# Designing a minibinder for Veg protein

The target is Veg protein.

Target sequence: MATVQTLDKIRVSLERHIGKKILLKANKGRKQIITKEGILEKVYPSVFVIKLDDESNGYPRVSYSYSDLLTSNVKLQVFRDQDKLQIS

Starting binder sequence: DAFLIQEFVNMVQNSPGMDDGDIIAILRHLLQKLSTERAMEMVKRELERRLKDGDLSPQQKRHLNVALENHDKLKDEVLKEVAEEAAANQ

Modelled complex:
Amino acid sequence: MATVQTLDKIRVSLERHIGKKILLKANKGRKQIITKEGILEKVYPSVFVIKLDDESNGYPRVSYSYSDLLTSNVKLQVFRDQDKLQIS
Amino acid sequence: DAFLIQEFVNMVQNSPGMDDGDIIAILRHLLQKLSTERAMEMVKRELERRLKDGDLSPQQKRHLNVALENHDKLKDEVLKEVAEEAAANQ
């Protein structure tokens, strides 16, 4: 299906950036946007895991699905020198 | 709901060497997406079903048990967060 192929492309793109510092913007609902920084730690078949720089809420790791990127519920920007990678 | 639950359980069951912390983070995110207690209980039942009926390696059993052992605590935390967010909106 086209959606499955699109999710695969997102996963493959993210795999290239494991270990890199990222900026995460996530829609928390009610039009609230959460902005966090962290490291793209692991990529799994349907989700990815980010280790946050700011763990003050007791959960140093957060996970999102690739469909969250496709629907723009979460956006990632990879920080590397001059480059930005936009996934959403 | 059923698709998300199957995808989660398949991934946790079949990803060799998955870190316990990653299992917990992924489960927490799934419960947040499901948002209702009824849907969250479907996750628990699927974990229990696979542990009972599945032909699982010791590592696969360990991964599913990590998820199962943390499920009720994470469910309670997520439901509390939903209630707190509703109250803060007043």
């Amino acid at each position: 299906m086209a959606t499955v192929q699109t999710l695969d492309k997102i996963r493959v793109s993210l795999e290239r950036h494991i270990g890199k510092k990222i900026l995460l913007k996530a829609n928390k609902g009610r039009k609230q946007i959460i902005t966090k920084e962290g490291i793209l730690e692991k990529v799994y078949p349907s989700v990815f895991v980010i280790k946050l720089d700011d763990e003050s809420n007791g959960y140093p790791r957060v996970s999102y699905s690739y469909s969250d990127l496709l629907t723009s519920n979460v956006k990632l920007q990879v920080f590397r020198d001059q480059d930005k990678l936009q996934i959403s | 709901d059923a698709f998300l639950i199957q995808e989660f359980v398949n991934m946790v069951q079949n990803s060799p060497g998955m870190d316990d912390g990653d299992i917990i983070a992924i489960l927490r995110h799934l419960l947040q997406k499901l948002s209702t207690e009824r849907a969250m209980e479907m996750v628990k039942r699927e974990l229990e079903r696979r542990l009972k009926d599945g032909d699982l390696s010791p590592q696969q059993k360990r991964h599913l048990n990590v998820a199962l052992e943390n499920h009720d605590k994470l469910k309670d935390e997520v439901l509390k967060e939903v209630a707190e967010e509703a109250a803060a909106n007043q």

All structures and outcomes here are computed predictions, and none has been measured in an experiment.

1. Does the binder improve with D to N at position 22, I to L at position 26 and L to M at position 74? No, it is predicted to be a poorer binder. In the starting design, D22 on helix 2 forms a salt bridge with target R61 and a hydrogen bond to target Y44. Binder I26 rests against target Y44, V47, V49 and S63, while L74 on helix 4 only grazes target Y59. The variant cannot be placed reliably on the target. Losing the charge at 22 or reshaping the side chain at 26 could be responsible, but this step does not separate the substitutions. The starting design remains the current lead.

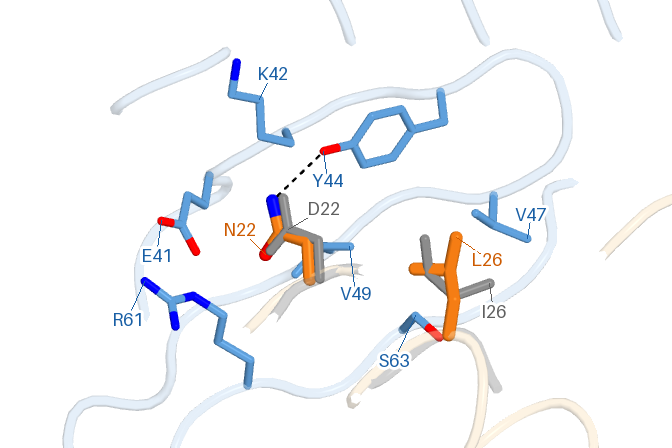
D to N at position 22 and I to L at position 26, with old side chains gray, new ones orange and target residues, including Y44, V47, V49 and R61, blue. Each close-up shows one of several predicted models, with close polar atoms joined by dashes; the text follows the consensus of the predictions, so the two can differ.

2. Gain, loss or no change from L to M at position 74 alone? Essentially no change is predicted. Methionine gives up leucine's light touch on target Y59, and elsewhere binder F8 settles against target V47. Since this substitution is tolerated, the loss in step 1 probably comes from position 22, position 26 or both. The current lead keeps L74.

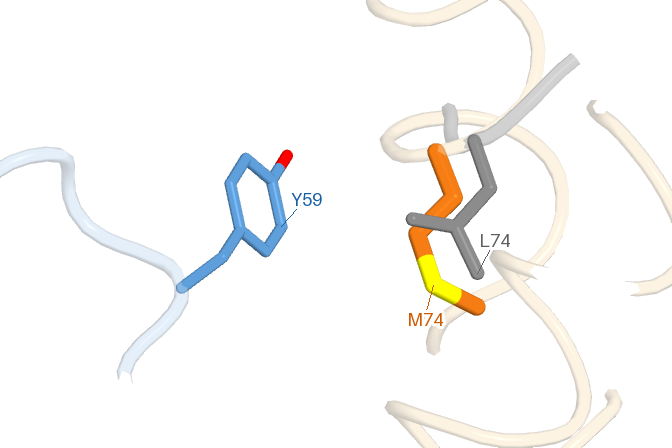
L to M at position 74, beside target Y59.

3. Is the variant with G to L at position 21 better, worse or the same as the current lead? Better, by prediction. Glycine at this spot on helix 2 hardly reaches target R61, whereas leucine lies against it. Arginine has a long hydrocarbon stem that a nonpolar side chain can cover, and leucine also favors a helix more than glycine does, so both effects may contribute. This variant becomes the current lead.

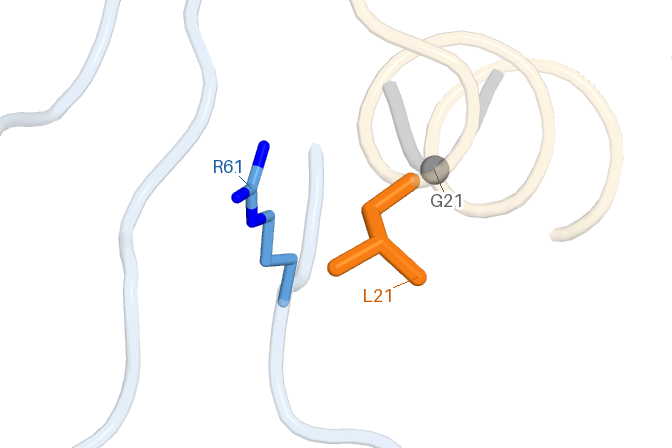
G to L at position 21, beside target R61.

4. After G to P at position 54, does the binder attach better? No, it is expected to attach about as before. This loop position has no lasting contact with the target as either residue. Proline restricts the backbone, but apparently to no benefit here, and the substitution is not kept.

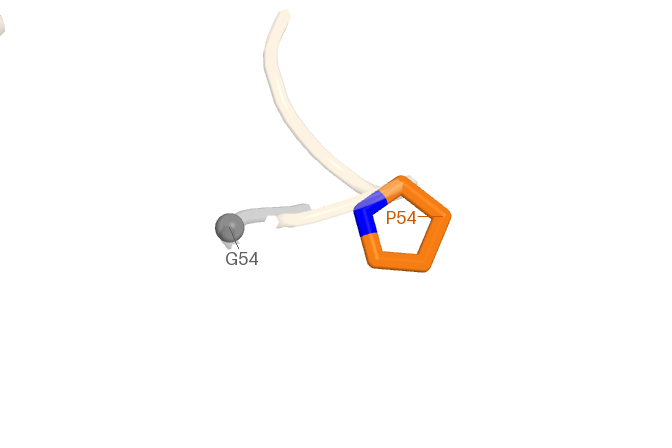
G to P at position 54, with the old binder laid onto the new pose and no target residue near enough to draw.

5. Do D to Y at position 19 and D to W at position 22 make a better binder? No, they make a far poorer one in the prediction. Both aspartates, D19 in a loop and D22 on helix 2, pair with the positive charge of target R61, although they also lie near negatively charged target E41. The aromatic replacements cannot form those salt bridges, and tryptophan may be too large for the space beside target Y44 and V49. These are inferences, since no dependable bound structure emerges. Both substitutions are dropped.

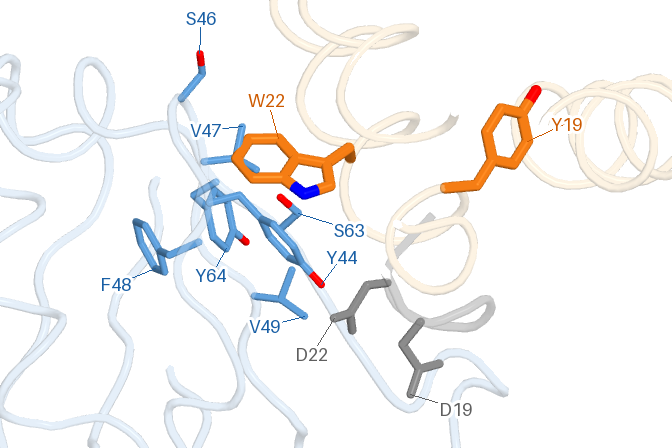
D to W at position 22 and D to Y at position 19, with the variant laid onto the earlier design's pose near target Y44, V47, V49 and S63.

6. Does M to W at position 11 bring a gain, a loss or no change? A large predicted loss. M11 on helix 1 fits against target P45, S46 and V47, and with tryptophan the binder has no convincing placement. A flexible methionine can probably follow this surface in a way that a broad, rigid ring cannot. The current lead keeps M11.

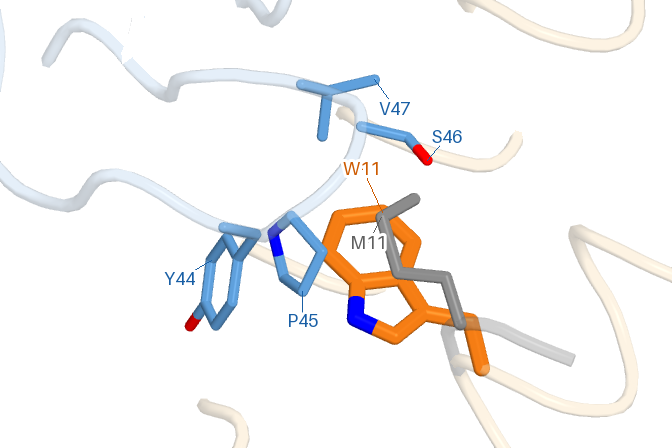
M to W at position 11, with target Y44, P45, S46 and V47.

7. Is binding better, worse or the same with L to F at position 31? Computed binding is about the same. Although this position is on helix 2, neither side chain makes sustained contact with the target, which may explain why extra bulk is tolerated. The substitution is not carried forward.

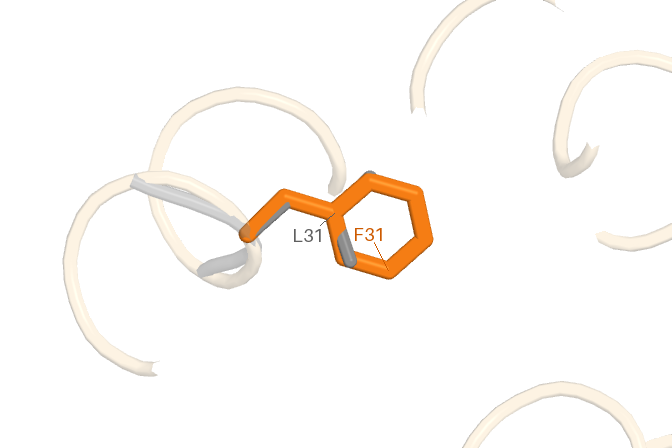
L to F at position 31, with no target residue near enough to draw.

8. Does the binder attach better after S to T at position 15, A to Q at position 25 and H to Y at position 29? No, it is predicted to attach far less well. In the current lead, loop residue S15 skims target Y44 and P45, and A25 on helix 2 sits against target R61 and V62. A turn further on, H29 lies on target S63 and Y64 and hydrogen bonds to target D68 and the S63 backbone. The variant's position on the target is uncertain. Crowding at 25 or disrupted hydrogen bonds at 29 are plausible causes, but neither is isolated. None of the substitutions is kept.

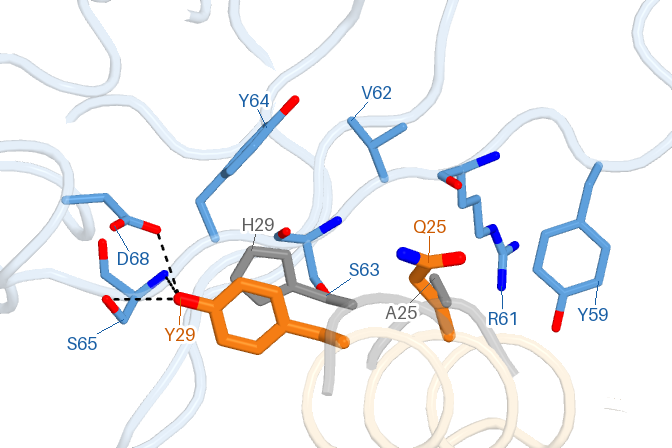
H to Y at position 29 and A to Q at position 25, with target residues including R61, V62, S63, Y64 and D68.

9. Is the version with A to V at position 25 a better binder than the current lead? No, it is modelled as a poorer one. Valine retains alanine's contacts with target R61 and V62 and reaches S63 too. Elsewhere, binder F8 meets target V47, while binder K33 loses its hydrogen bond to target S65. Touching more of the target need not help: a branched side chain may nudge helix 2 out of place, and valine suits a helix less well than alanine. A25 stays.

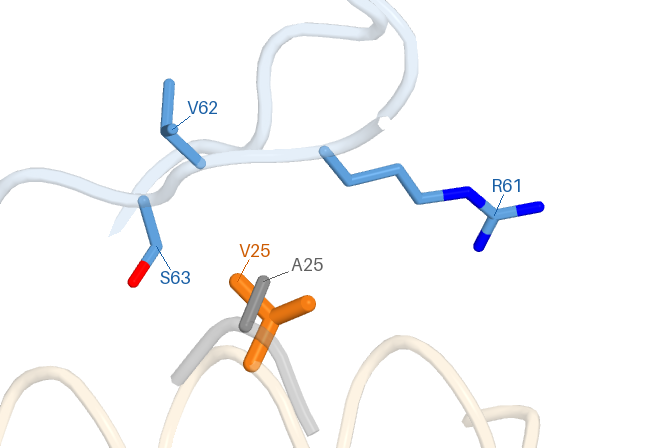
A to V at position 25, with target R61, V62 and S63.

10. Gain, loss or no change from N to G at position 89? No appreciable change in predicted binding. N89, at the end of helix 4, leans on target R30, and glycine gives up that contact. The contact therefore seems to contribute little. The current lead is unchanged.

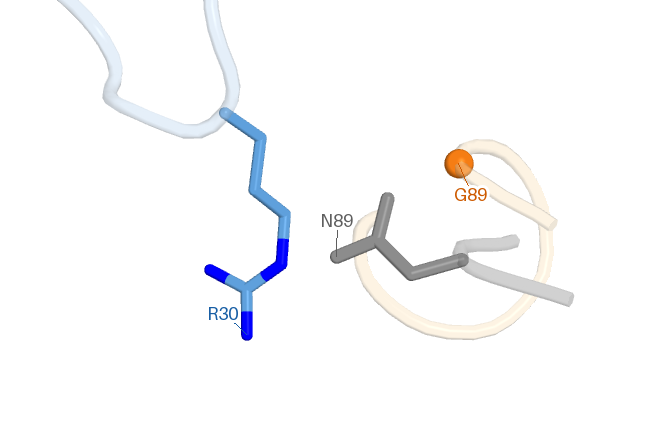
N to G at position 89, beside target R30.

11. Does R to V at position 28 leave binding better, worse or the same? About the same, as computed. Either residue on helix 2 lies against target Y59, suggesting that this contact needs no positive charge. Binder F8 gains contact with target V47, while hydrogen bonds from binder H29 to target D68 and from binder K33 to target S65 disappear. These shifts may offset each other or simply be minor. R28 is retained.

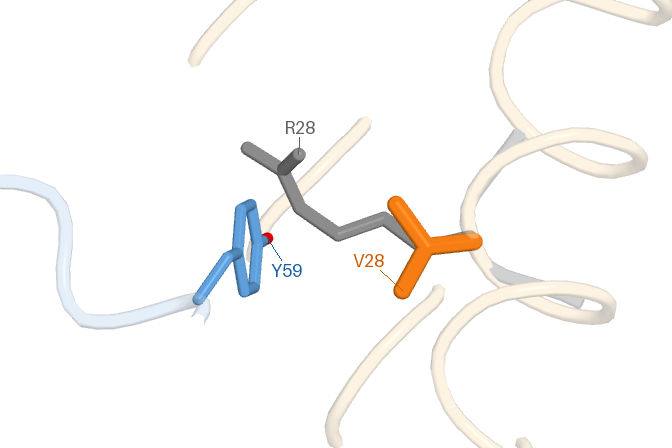
R to V at position 28, beside target Y59.

12. After L to I at position 21, does the binder attach better than before? No, it is expected to attach less well. Both isomers touch target R61, and the contact that disappears, binder N89 with target R30, looks dispensable in step 10. The contacts thus do not explain the result. Isoleucine branches nearer the backbone, which may suit the helix or the local fit less well. L21 stays.

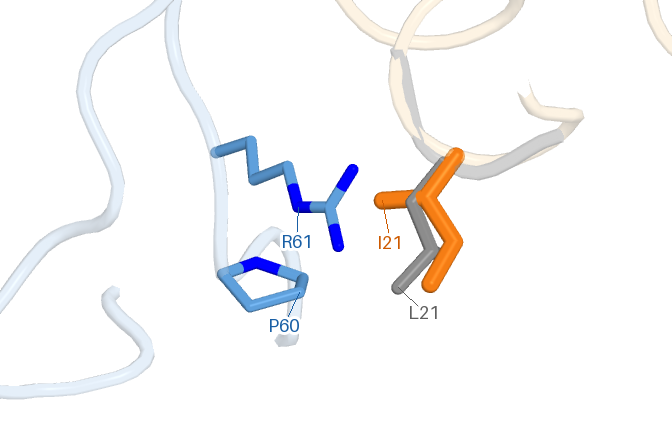
L to I at position 21, with target P60 and R61.

13. Do D to P at position 1, E to V at position 77 and E to A at position 85 give a better binder? Yes, this is predicted to be the better binder. Position 1 has no lasting target contact either way. On helix 4, V77 replaces a hydrogen bond to target Y59 with nonpolar packing, which suits an aromatic ring. Position 85 exchanges a salt bridge with target K28 for a backbone hydrogen bond to target R30. Binder F8 and M11 gain contact with target V47 and Y44 respectively, and binder H29 hydrogen bonds to the backbone of target S65 as binder K33 loses its bond to that residue. No single substitution can take the credit, and all three pass into the current lead.

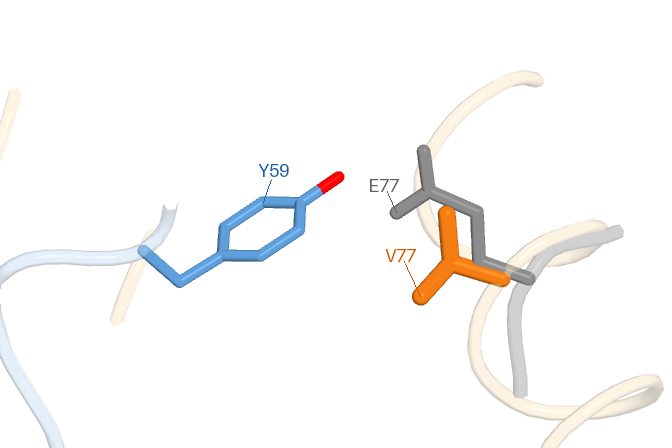
E to V at position 77, beside target Y59.

14. Gain, loss or no change from K to R at position 33 with H to Y at position 71? A predicted gain. K33 on helix 2 has a salt bridge with target D68, whereas arginine merely brushes target S65. Position 71 on helix 4 has no regular target contact before or after. Binder H29 adds a hydrogen bond to target S63 and now rests on target S65, giving up its bond to the S65 backbone. That adjustment might help, but the contacts do not show which substitution matters. Both join the current lead.

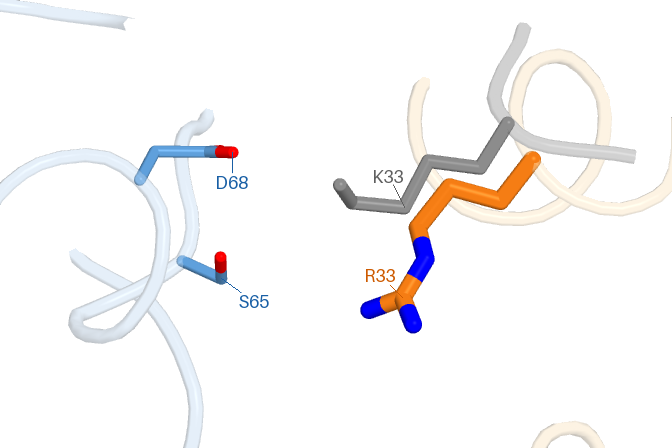
K to R at position 33, with target S65 and D68.

15. Is the variant with K to E at position 73 better, worse or the same? About the same in modelled binding. Both residues on helix 4 only graze target Y59, so the charge here seems to matter little. The current lead keeps K73.

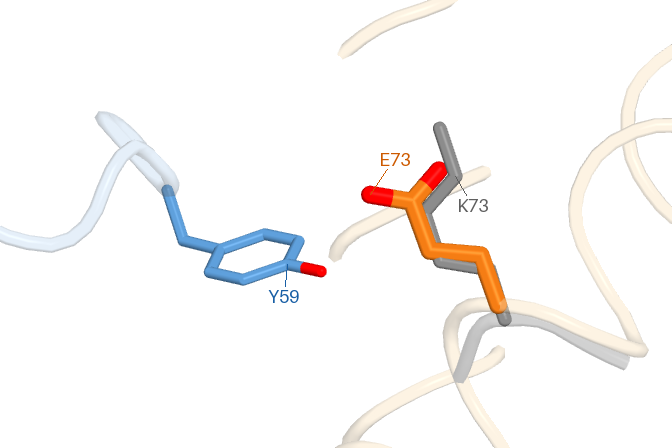
K to E at position 73, beside target Y59.

16. Does the binder attach better after L to G at position 21 and R to K at position 33? No, it is predicted to attach less well. L21 covers target P60 and R61, while glycine scarcely reaches R61. The restored lysine has no persistent target contact, so its earlier salt bridge does not return. The result agrees with the benefit of leucine in step 3, although position 33 may share responsibility. Neither reversal is kept.

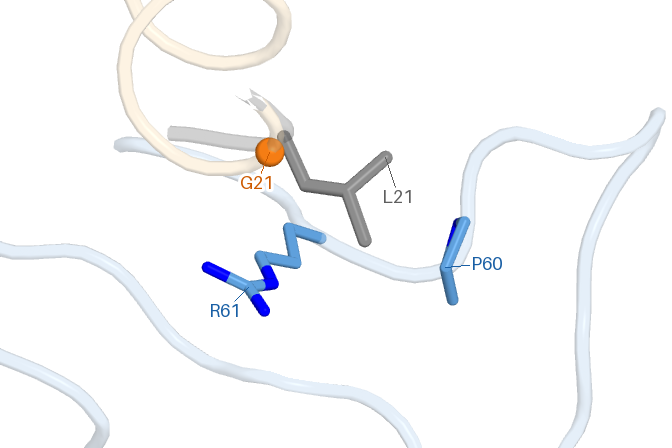
L to G at position 21, with target P60 and R61.

17. Is the version with M to V at position 18 and L to D at position 21 a better binder? No, it is computed to be far poorer. Loop residue 18 touches target Y44 in both forms. D21 gains a salt bridge with target R61 but loses leucine's contact with target P60, and binder I26 parts from target V49. Binder D19 and D22 already pair with that arginine, so another acid may crowd negative charge while removing nonpolar cover. The shorter side chain at 18 could also contribute. The current lead stands.

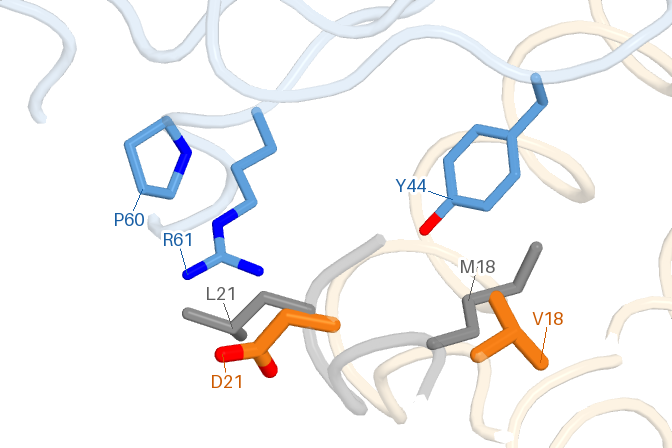
L to D at position 21 and M to V at position 18, with target Y44, P60 and R61.

18. Gain, loss or no change from K to V at position 73, V to E at position 77 and A to E at position 85? A predicted loss. Position 73 loses its faint contact with target Y59, and 77 returns from packing against that tyrosine to hydrogen bonding with it. Position 85 goes from grazing target R30 to grazing target K28. Binder F8 leaves target V47, and binder H29 trades a hydrogen bond to target S63 for one to target D68. Together with step 13, this suggests that V77 and A85 suit the site better than a pair of glutamates, though neither is tested alone. These substitutions are not kept.

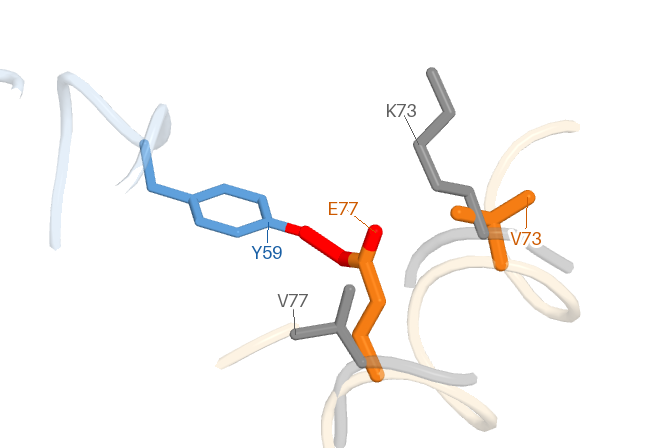
V to E at position 77 and K to V at position 73, beside target Y59.

The best design overall comes from step 14 and is predicted to bind far better than the starting design. It carries D to P at position 1, G to L at 21, K to R at 33, H to Y at 71, E to V at 77 and E to A at 85.

Final binder sequence: PAFLIQEFVNMVQNSPGMDDLDIIAILRHLLQRLSTERAMEMVKRELERRLKDGDLSPQQKRHLNVALENYDKLKDVVLKEVAEAAAANQ

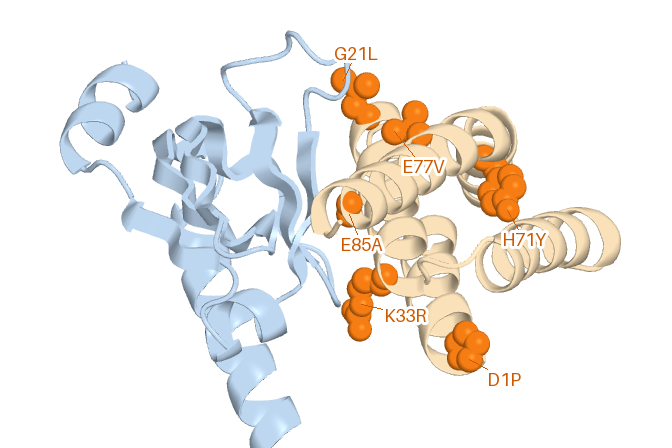
The whole final complex, with the target pale blue, the binder pale orange and side chains that differ from the start as orange spheres.

The predictions favor a binder that covers the target's Y44, P45, V47 and V49 patch with well-fitted nonpolar side chains, here F8, M11, M18 and I26. Around target R61, they favor acids at binder positions 19 and 22, leucine at 21 and a small alanine at 25. Binder H29 supplies hydrogen bonds to the target strand at S63, while binder R28, L74 and V77 lie against target Y59, with some latitude at 28 and 74. Binder P1, R33, Y71, V77 and A85 are supported only in combination, and the single substitutions tried at 31, 54, 73 and 89 make little difference.

The predictions argue against tryptophan at binder position 11, valine at 25, and glycine or isoleucine at 21. With less certainty about the individual causes, they also disfavor combinations that remove the acid at 22, replace H29, add an acid at 21 or restore the glutamates at 77 and 85.